Researcher: The target is bacterial ribosomal RNA large subunit methyltransferase H.

Target sequence: MIIYHGVGSFSRPCDRSVTSPGKLKAMIRVIAVGKMKDKRLAGLAEDYLRRLRPLAPVEIIELKDSTPEREDREMAARLGKGGGHTLVIAMDEKGDDVTSEGFARVLGRHGSVTLLIGGADGLGPQARAQARRTLRLSSMTFTHEMARVLLLEQVYRGFSILKGMPYHRA

Starting binder: MIDLENYADDGFGAEPDSLLAILVAVRKELKKGNKKLAEEIVKEYASLYPQYEEILKAYVKENS

In silico complex, binder last:
């Protein structure tokens, strides 16, 4: 299992957490099964991570390809005992639609968001049970490598909206 | 230029000029059997976004 840290760890001083309107930002964690084997897709993913770096802390946790059952257990283990104050969102082609503006609101309202991308066989039941929301990128089916790139694109669009940047037109 | 809003669905795919929006449009034309139009979409948007060119061309080839 490979864990990538984009920016420093999320931590808070004890006893007090006051968030002013102009401050914020969610810690974004992406837990994905499998490696980025396609260099073209890896390059695009890295481009989005580079653009995200000044906007928000983003961490990629990459789980080893394995049997669907092992992938499910490992993903659930990273979520269940780590317990956190994180909104867990499963990415699944049968999930709910959301607009980029709706997604931006989710990113802006939660201190920590964890996004799950399964392997070739999708997410298993233990990982799904941890998710409070299930969203889809599109009604189309994508490979897990393409899904990771597209998810990072949408995270970047979400933070662009939150920051009032001109990337998103609506 | 081919207008991606003609292919918009609810959800993320409605966002203009994204890689996702381009893939949605290409996929829809491929499902209709319109490979020539799918390739035209790729040509136009690869010109605007050269970083997507190889991925878009590969997508058409693999899904035709």
């Amino acid at each position: 299992m490979i864990i990538y840290h984009g920016v420093g760890s999320f931590s808070r001083p004890c006893d007090r957490s006051v968030t002013s309107p102009g401050k914020l930002k969610a810690m974004i964690r992406v837990i994905a099964v499998g490696k980025m084997k396609d260099k073209r897709l890896a390059g695009l993913a890295e481009d989005y991570l580079r653009r995200l770096r000044p906007l928000a802390p983003v961490e990629i946790i990459e789980l080893k390809d394995s049997t669907p059952e092992r992938e499910d257990r490992e993903m659930a283990a990273r979520l269940g005992k780590g317990g956190g104050h994180t909104l867990v969102i499963a990415m699944d082609e049968k999930g709910d639609d959301v607009t980029s503006e709706g997604f931006a609101r989710v990113l802006g309202r939660h201190g920590s968001v964890t996004l799950l991308i399964g392997g070739a066989d999708g997410l298993g039941p233990q990982a799904r049970a941890q998710a409070r929301r299930t969203l889809r990128l599109s009604s189309m089916t994508f490979t897990h490598e393409m899904a990771r790139v597209l998810l990072l694109e949408q995270v970047y669009r979400g933070f662009s909206i939150l920051k009032g940047m001109p990337y998103h037109r609506a | 230029m081919i207008d991606l809003e003609n292919y918009a669905d609810d959800g993320f795919g409605a966002e203009p000029d994204s890689l996702l929006a381009i893939l949605v449009a290409v996929r829809k034309e491929l499902k209709k059997g319109n490979k020539k139009l799918a390739e035209e979409i790729v040509k136009e948007y690869a010109s605007l976004y050269p970083q997507y060119e190889e991925i878009l061309k590969a997508y058409v080839k693999e899904n035709s």

Modeller: All structures and binding outcomes here are computed predictions, not measurements.

Researcher: What does Glu15→Asp do? This binder loop residue rests against target Ser100, Arg157 and His168.

Modeller: Predicted binding is improved, and this variant becomes the parent for further changes. Asp15 hydrogen-bonds to Ser100 and forms a salt bridge with Arg157. The shorter side chain probably positions its carboxylate better.

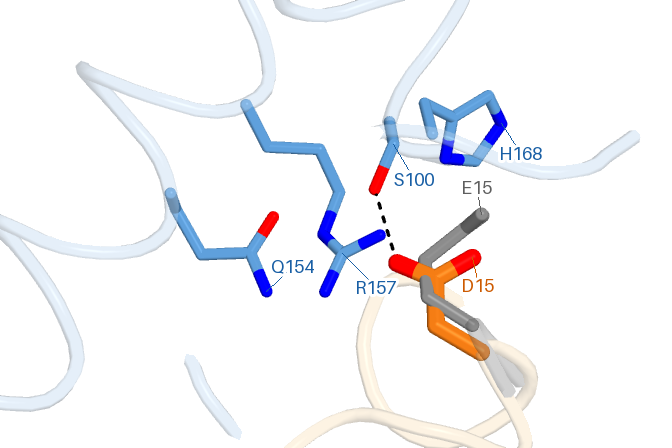
Glu15→Asp, with the old side chain gray, the new one orange, and target Ser100, Gln154, Arg157 and His168 blue. These views use one predicted model apiece and draw its polar contacts as dashes; some don't hold up in repeat predictions, and the text doesn't count them.

Researcher: And Asp10→Pro + Ser18→Thr? In the binder's loop, Asp10 lies against the target's like-charged Asp97, while Ser18 grazes target Glu153 and Arg157.

Modeller: The pair ranks far worse, so the parent stays. The binder cannot be placed reliably, and either change could be responsible.

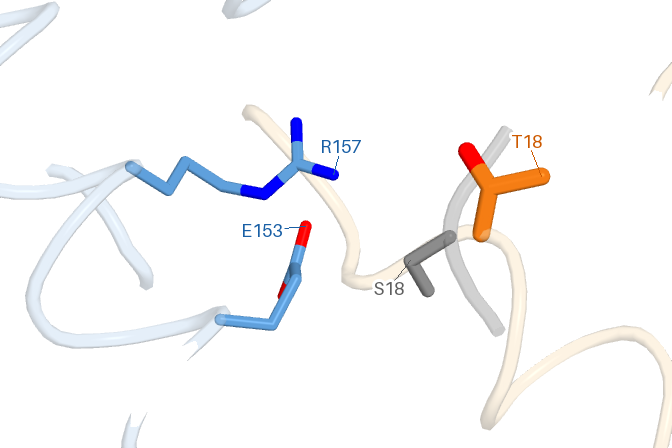
Ser18→Thr laid onto the parent's pose, beside target Glu153 and Arg157.

Researcher: What about Asp9→Glu + Asp10→Pro? The binder's loop residue Asp9 hydrogen-bonds to target Ser138 and Ser139.

Modeller: The predicted effect is positive, and both carry forward. Glu9 keeps those bonds, and Pro10 still touches target Asp97. Relief of charge repulsion may help, though neither change is isolated.

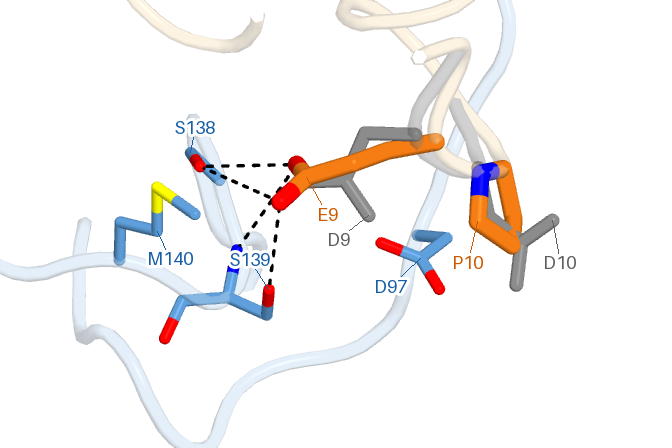
Asp9→Glu + Asp10→Pro near target Asp97, Ser138 and Ser139.

Researcher: How does Leu19→Phe + Ser47→Pro fare? Leu19, in binder helix 1, contacts target Leu150 and Glu153; Ser47, in helix 2, has no lasting target contact.

Modeller: It ranks worse and is dropped. Phe19 reaches target Leu44, Met146, Val149 and Leu150, but binder Asp15 loses a hydrogen bond to target Gln154. The ring may be too bulky, or proline may disturb its helix.

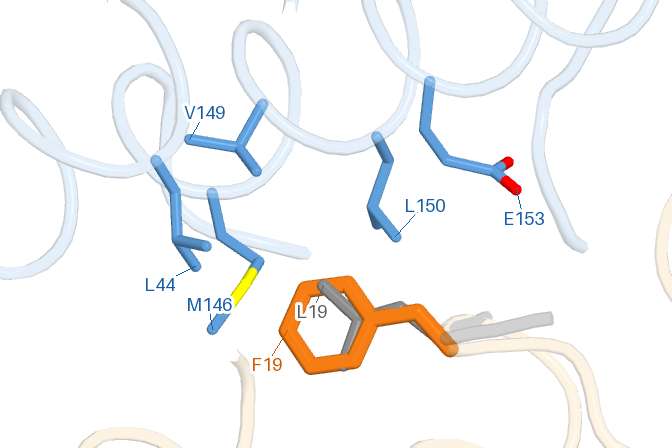
Leu19→Phe among target Leu44, Met146, Val149 and Leu150.

Researcher: What about Ser18→Lys, where the serine brushes target Glu153, Gln154 and Arg157?

Modeller: Predicted binding is greatly reduced, so serine stays. No reliable pose emerges. Both variants replacing Ser18 fare badly, suggesting that the loop needs a small, unbranched residue here.

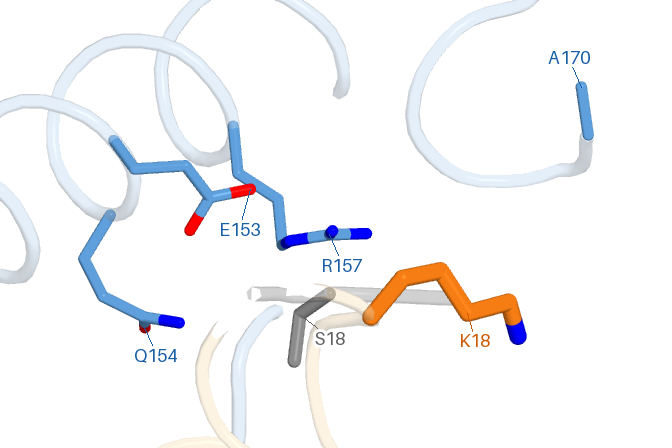
Ser18→Lys with target Glu153, Gln154 and Arg157.

Researcher: And Arg27→Val + Ile55→Val? Binder Arg27, in helix 1, touches target Met140; Ile55, in helix 3, meets target Arg40, Leu41 and Met146.

Modeller: Together they are predicted to stabilize the complex, giving a new parent. Both valines keep those contacts, and Val55 adds target Leu44. Binder Ala58 now meets target Arg40, and binder Tyr59 target Phe142. Smaller side chains may let the helices settle closer, but the credit cannot be divided.

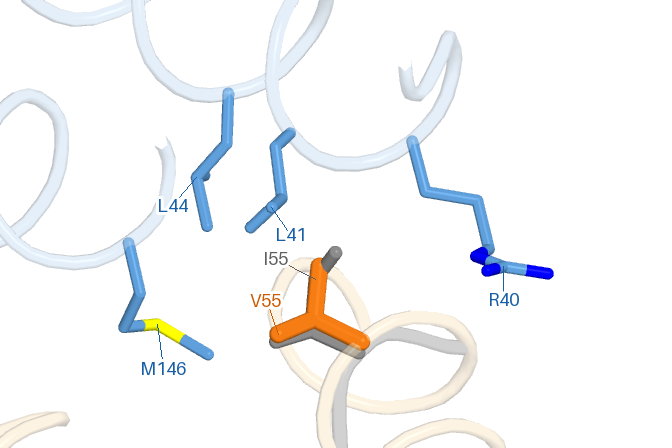
Ile55→Val among target Arg40, Leu41, Leu44 and Met146.

Researcher: What does Leu19→Ser + Leu23→Phe do? Both helix 1 leucines lie against target Leu150, and Leu23 also against target Phe142 and Met146.

Modeller: It ranks far worse and is discarded. Ser19 hydrogen-bonds to target Glu153 and Phe23 keeps the leucine's partners, but the binder shifts, and its Asp15 loses target Gln154 and Arg157. Reshaping this hydrophobic face plausibly displaces the loop.

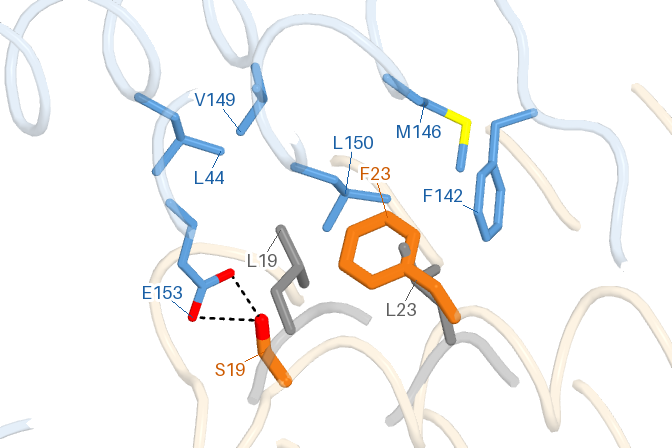
Leu19→Ser + Leu23→Phe near target Phe142, Met146, Leu150 and Glu153.

Researcher: And Lys28→Ile, where helix 1 meets target Met140?

Modeller: Predicted binding is essentially unchanged, so lysine stays. Isoleucine also touches Met140, which apparently accepts either side chain's hydrocarbon.

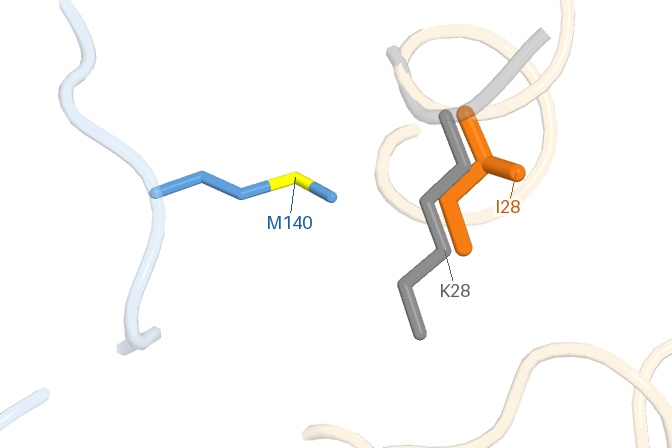
Lys28→Ile beside target Met140.

Researcher: What about Pro16→Gln + Ala58→Trp? The loop proline rests on target Arg169, the helix 3 alanine on target Arg40.

Modeller: The variant ranks about level with the parent, which remains. Trp58 adds target Leu41, while Gln16 only skims target Ala170. Binder Asp17 switches its salt bridge from target Arg169 to Arg157, and binder Tyr59 leaves target Phe142. Gains and losses may cancel.

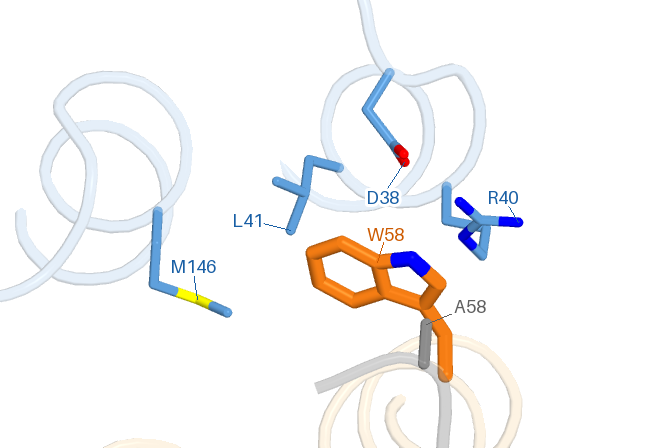
Ala58→Trp near target Arg40 and Leu41.

Researcher: How about Asp15→Glu + Leu19→Arg? The aspartate bonds to target Ser100, Gln154 and Arg157, and the leucine touches target Leu150.

Modeller: The predicted effect is strongly negative, and neither is kept. There is no dependable pose to interpret. Glutamate has already ranked below aspartate here, and arginine probably suits the hydrophobic patch poorly.

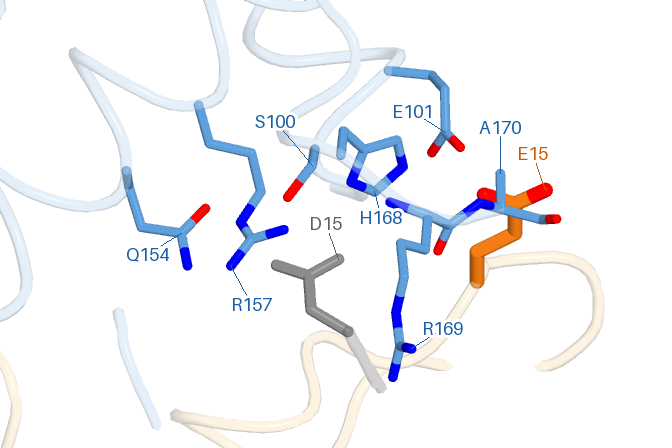
Asp15→Glu laid onto the parent's pose, near target Ser100, Gln154 and Arg157.

Researcher: And Gly11→Ser + Asp15→Gly? That replaces the same aspartate and a loop glycine lightly touching target Asp97, Val98 and Thr99.

Modeller: Predicted binding is reduced, so the parent holds. Ser11 contacts target Asp97 and hydrogen-bonds to the backbone of target Arg136, but Gly15 merely grazes target Arg157. The new bond probably cannot make up for the missing carboxylate.

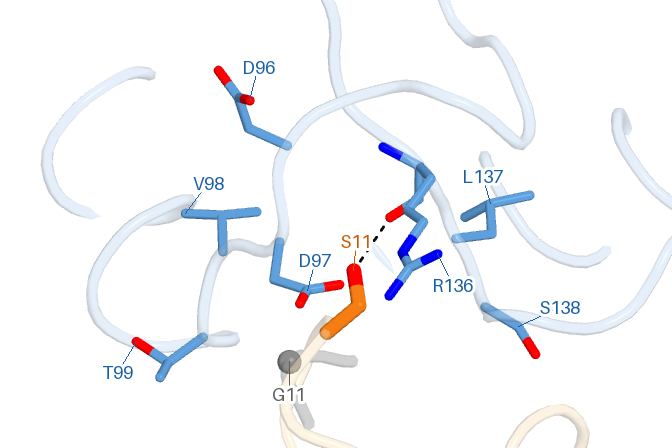
Gly11→Ser near target Asp97 and Arg136.

Researcher: What happens with Phe12→Gln + Asp15→Asn? Near that aspartate, binder Phe12 nestles among target Val98, Thr99, Ser100, Phe103, Leu137 and Gln154, with a backbone hydrogen bond to Val98.

Modeller: The pair is predicted to destabilize the complex greatly and is dropped. Neither new residue holds a target contact. The binder shifts, its Glu9 loses its hydrogen bonds, and its Met1 takes over part of the ring's site. The two original residues likely anchor the loop.

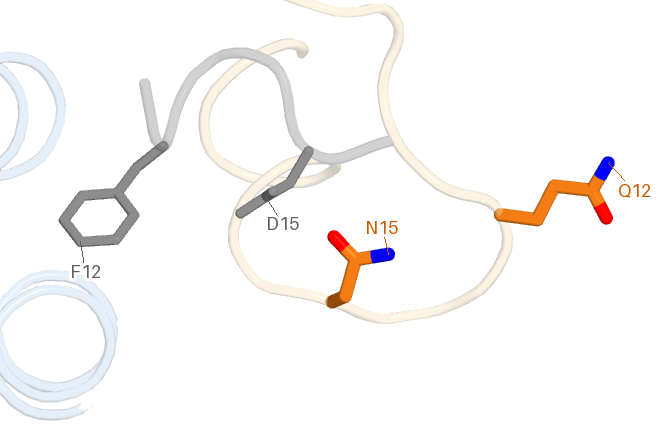
Phe12→Gln + Asp15→Asn, with the parent laid onto the new pose.

Researcher: And Glu9→Lys + Lys28→Arg? The glutamate hydrogen-bonds to target Ser138 and Ser139; Lys28 lies against target Met140.

Modeller: This ranks worse and is set aside. Arg28 still touches Met140, but Lys9 has no steady partner. Losing the hydrogen-bond acceptor seems the likelier cause, though it is not isolated.

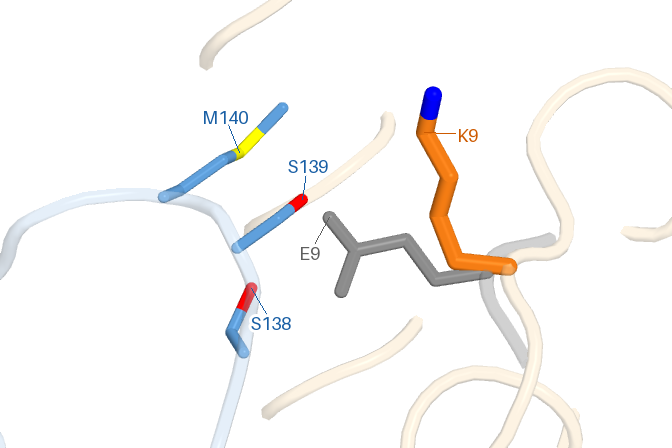
Glu9→Lys with target Ser138, Ser139 and Met140.

Researcher: What about Gly11→Phe, where the glycine skims target Asp97, Val98 and Thr99?

Modeller: The predicted effect is negative, so glycine stays. The ring lies against Asp97 and Val98, but binder Glu9 loses its bond to the target's Ser139 backbone, and binder Asp17 its salt bridge to target Arg169. Glycine may permit a loop shape that larger residues hinder.

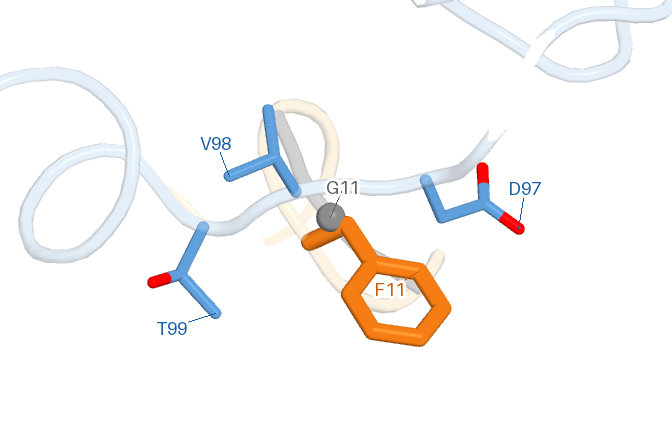
Gly11→Phe beside target Asp97, Val98 and Thr99.

Researcher: And Phe12→Lys alone, in the site lined by target Val98, Phe103 and Leu137?

Modeller: Predicted binding is reduced, and phenylalanine is retained. Lysine makes only glancing contacts, losing Phe103 and the backbone bond to Val98. A flexible, charged chain presumably fills this largely hydrophobic site poorly.

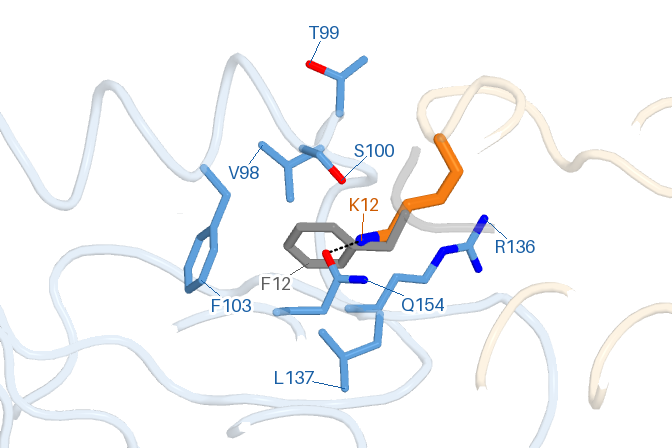
Phe12→Lys with target Val98, Phe103 and Leu137.

Researcher: How does Phe12→Tyr + Leu20→Thr fare? It alters the same ring and a helix 1 leucine touching target Phe142 and Leu150.

Modeller: It ranks worse and is not kept. Tyr12 retains only target Leu137 and Gln154, while Thr20 loses Phe142 and scarcely reaches Leu150. Either added hydroxyl may be poorly accommodated, and threonine may be too short.

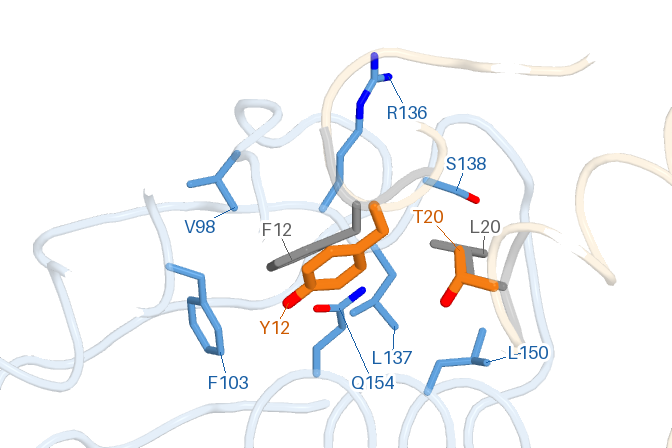
Phe12→Tyr + Leu20→Thr near target Phe103, Leu137, Leu150 and Gln154.

Researcher: Which design is best overall?

Modeller: The one carrying Asp9→Glu + Asp10→Pro + Glu15→Asp + Arg27→Val + Ile55→Val. It ranks far better than the start, with a confidently predicted interface.

Final binder: MIDLENYAEPGFGADPDSLLAILVAVVKELKKGNKKLAEEIVKEYASLYPQYEEVLKAYVKENS

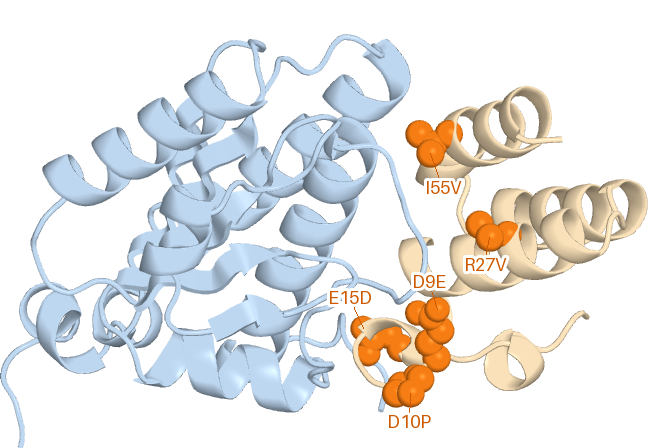
The final complex, with the target pale blue, the binder pale orange and changed side chains as orange spheres.

Researcher: What does this target want from a binder?

Modeller: In the binder's loop, the predictions favor Phe12 against target Val98, Phe103 and Leu137, flanked by carboxylates: Glu9 for target Ser138 and Ser139, and the short Asp15 for target Ser100, Gln154 and Arg157. An uncharged residue facing target Asp97 may also help.

On the binder's helices, they favor leucines at 19, 20 and 23 over the patch around target Phe142 and Leu150. Compact valines at 27 and 55, assessed only together, suit target Met140 and the surface around target Leu41 and Leu44.

They argue against enlarging binder Gly11 or Ser18, removing the loop's anchoring carboxylates, or making its Phe12, Leu19 or Leu20 polar, though much of that evidence comes from paired changes. Extra contacts bring no predicted gain in variants that disturb the loop's anchors.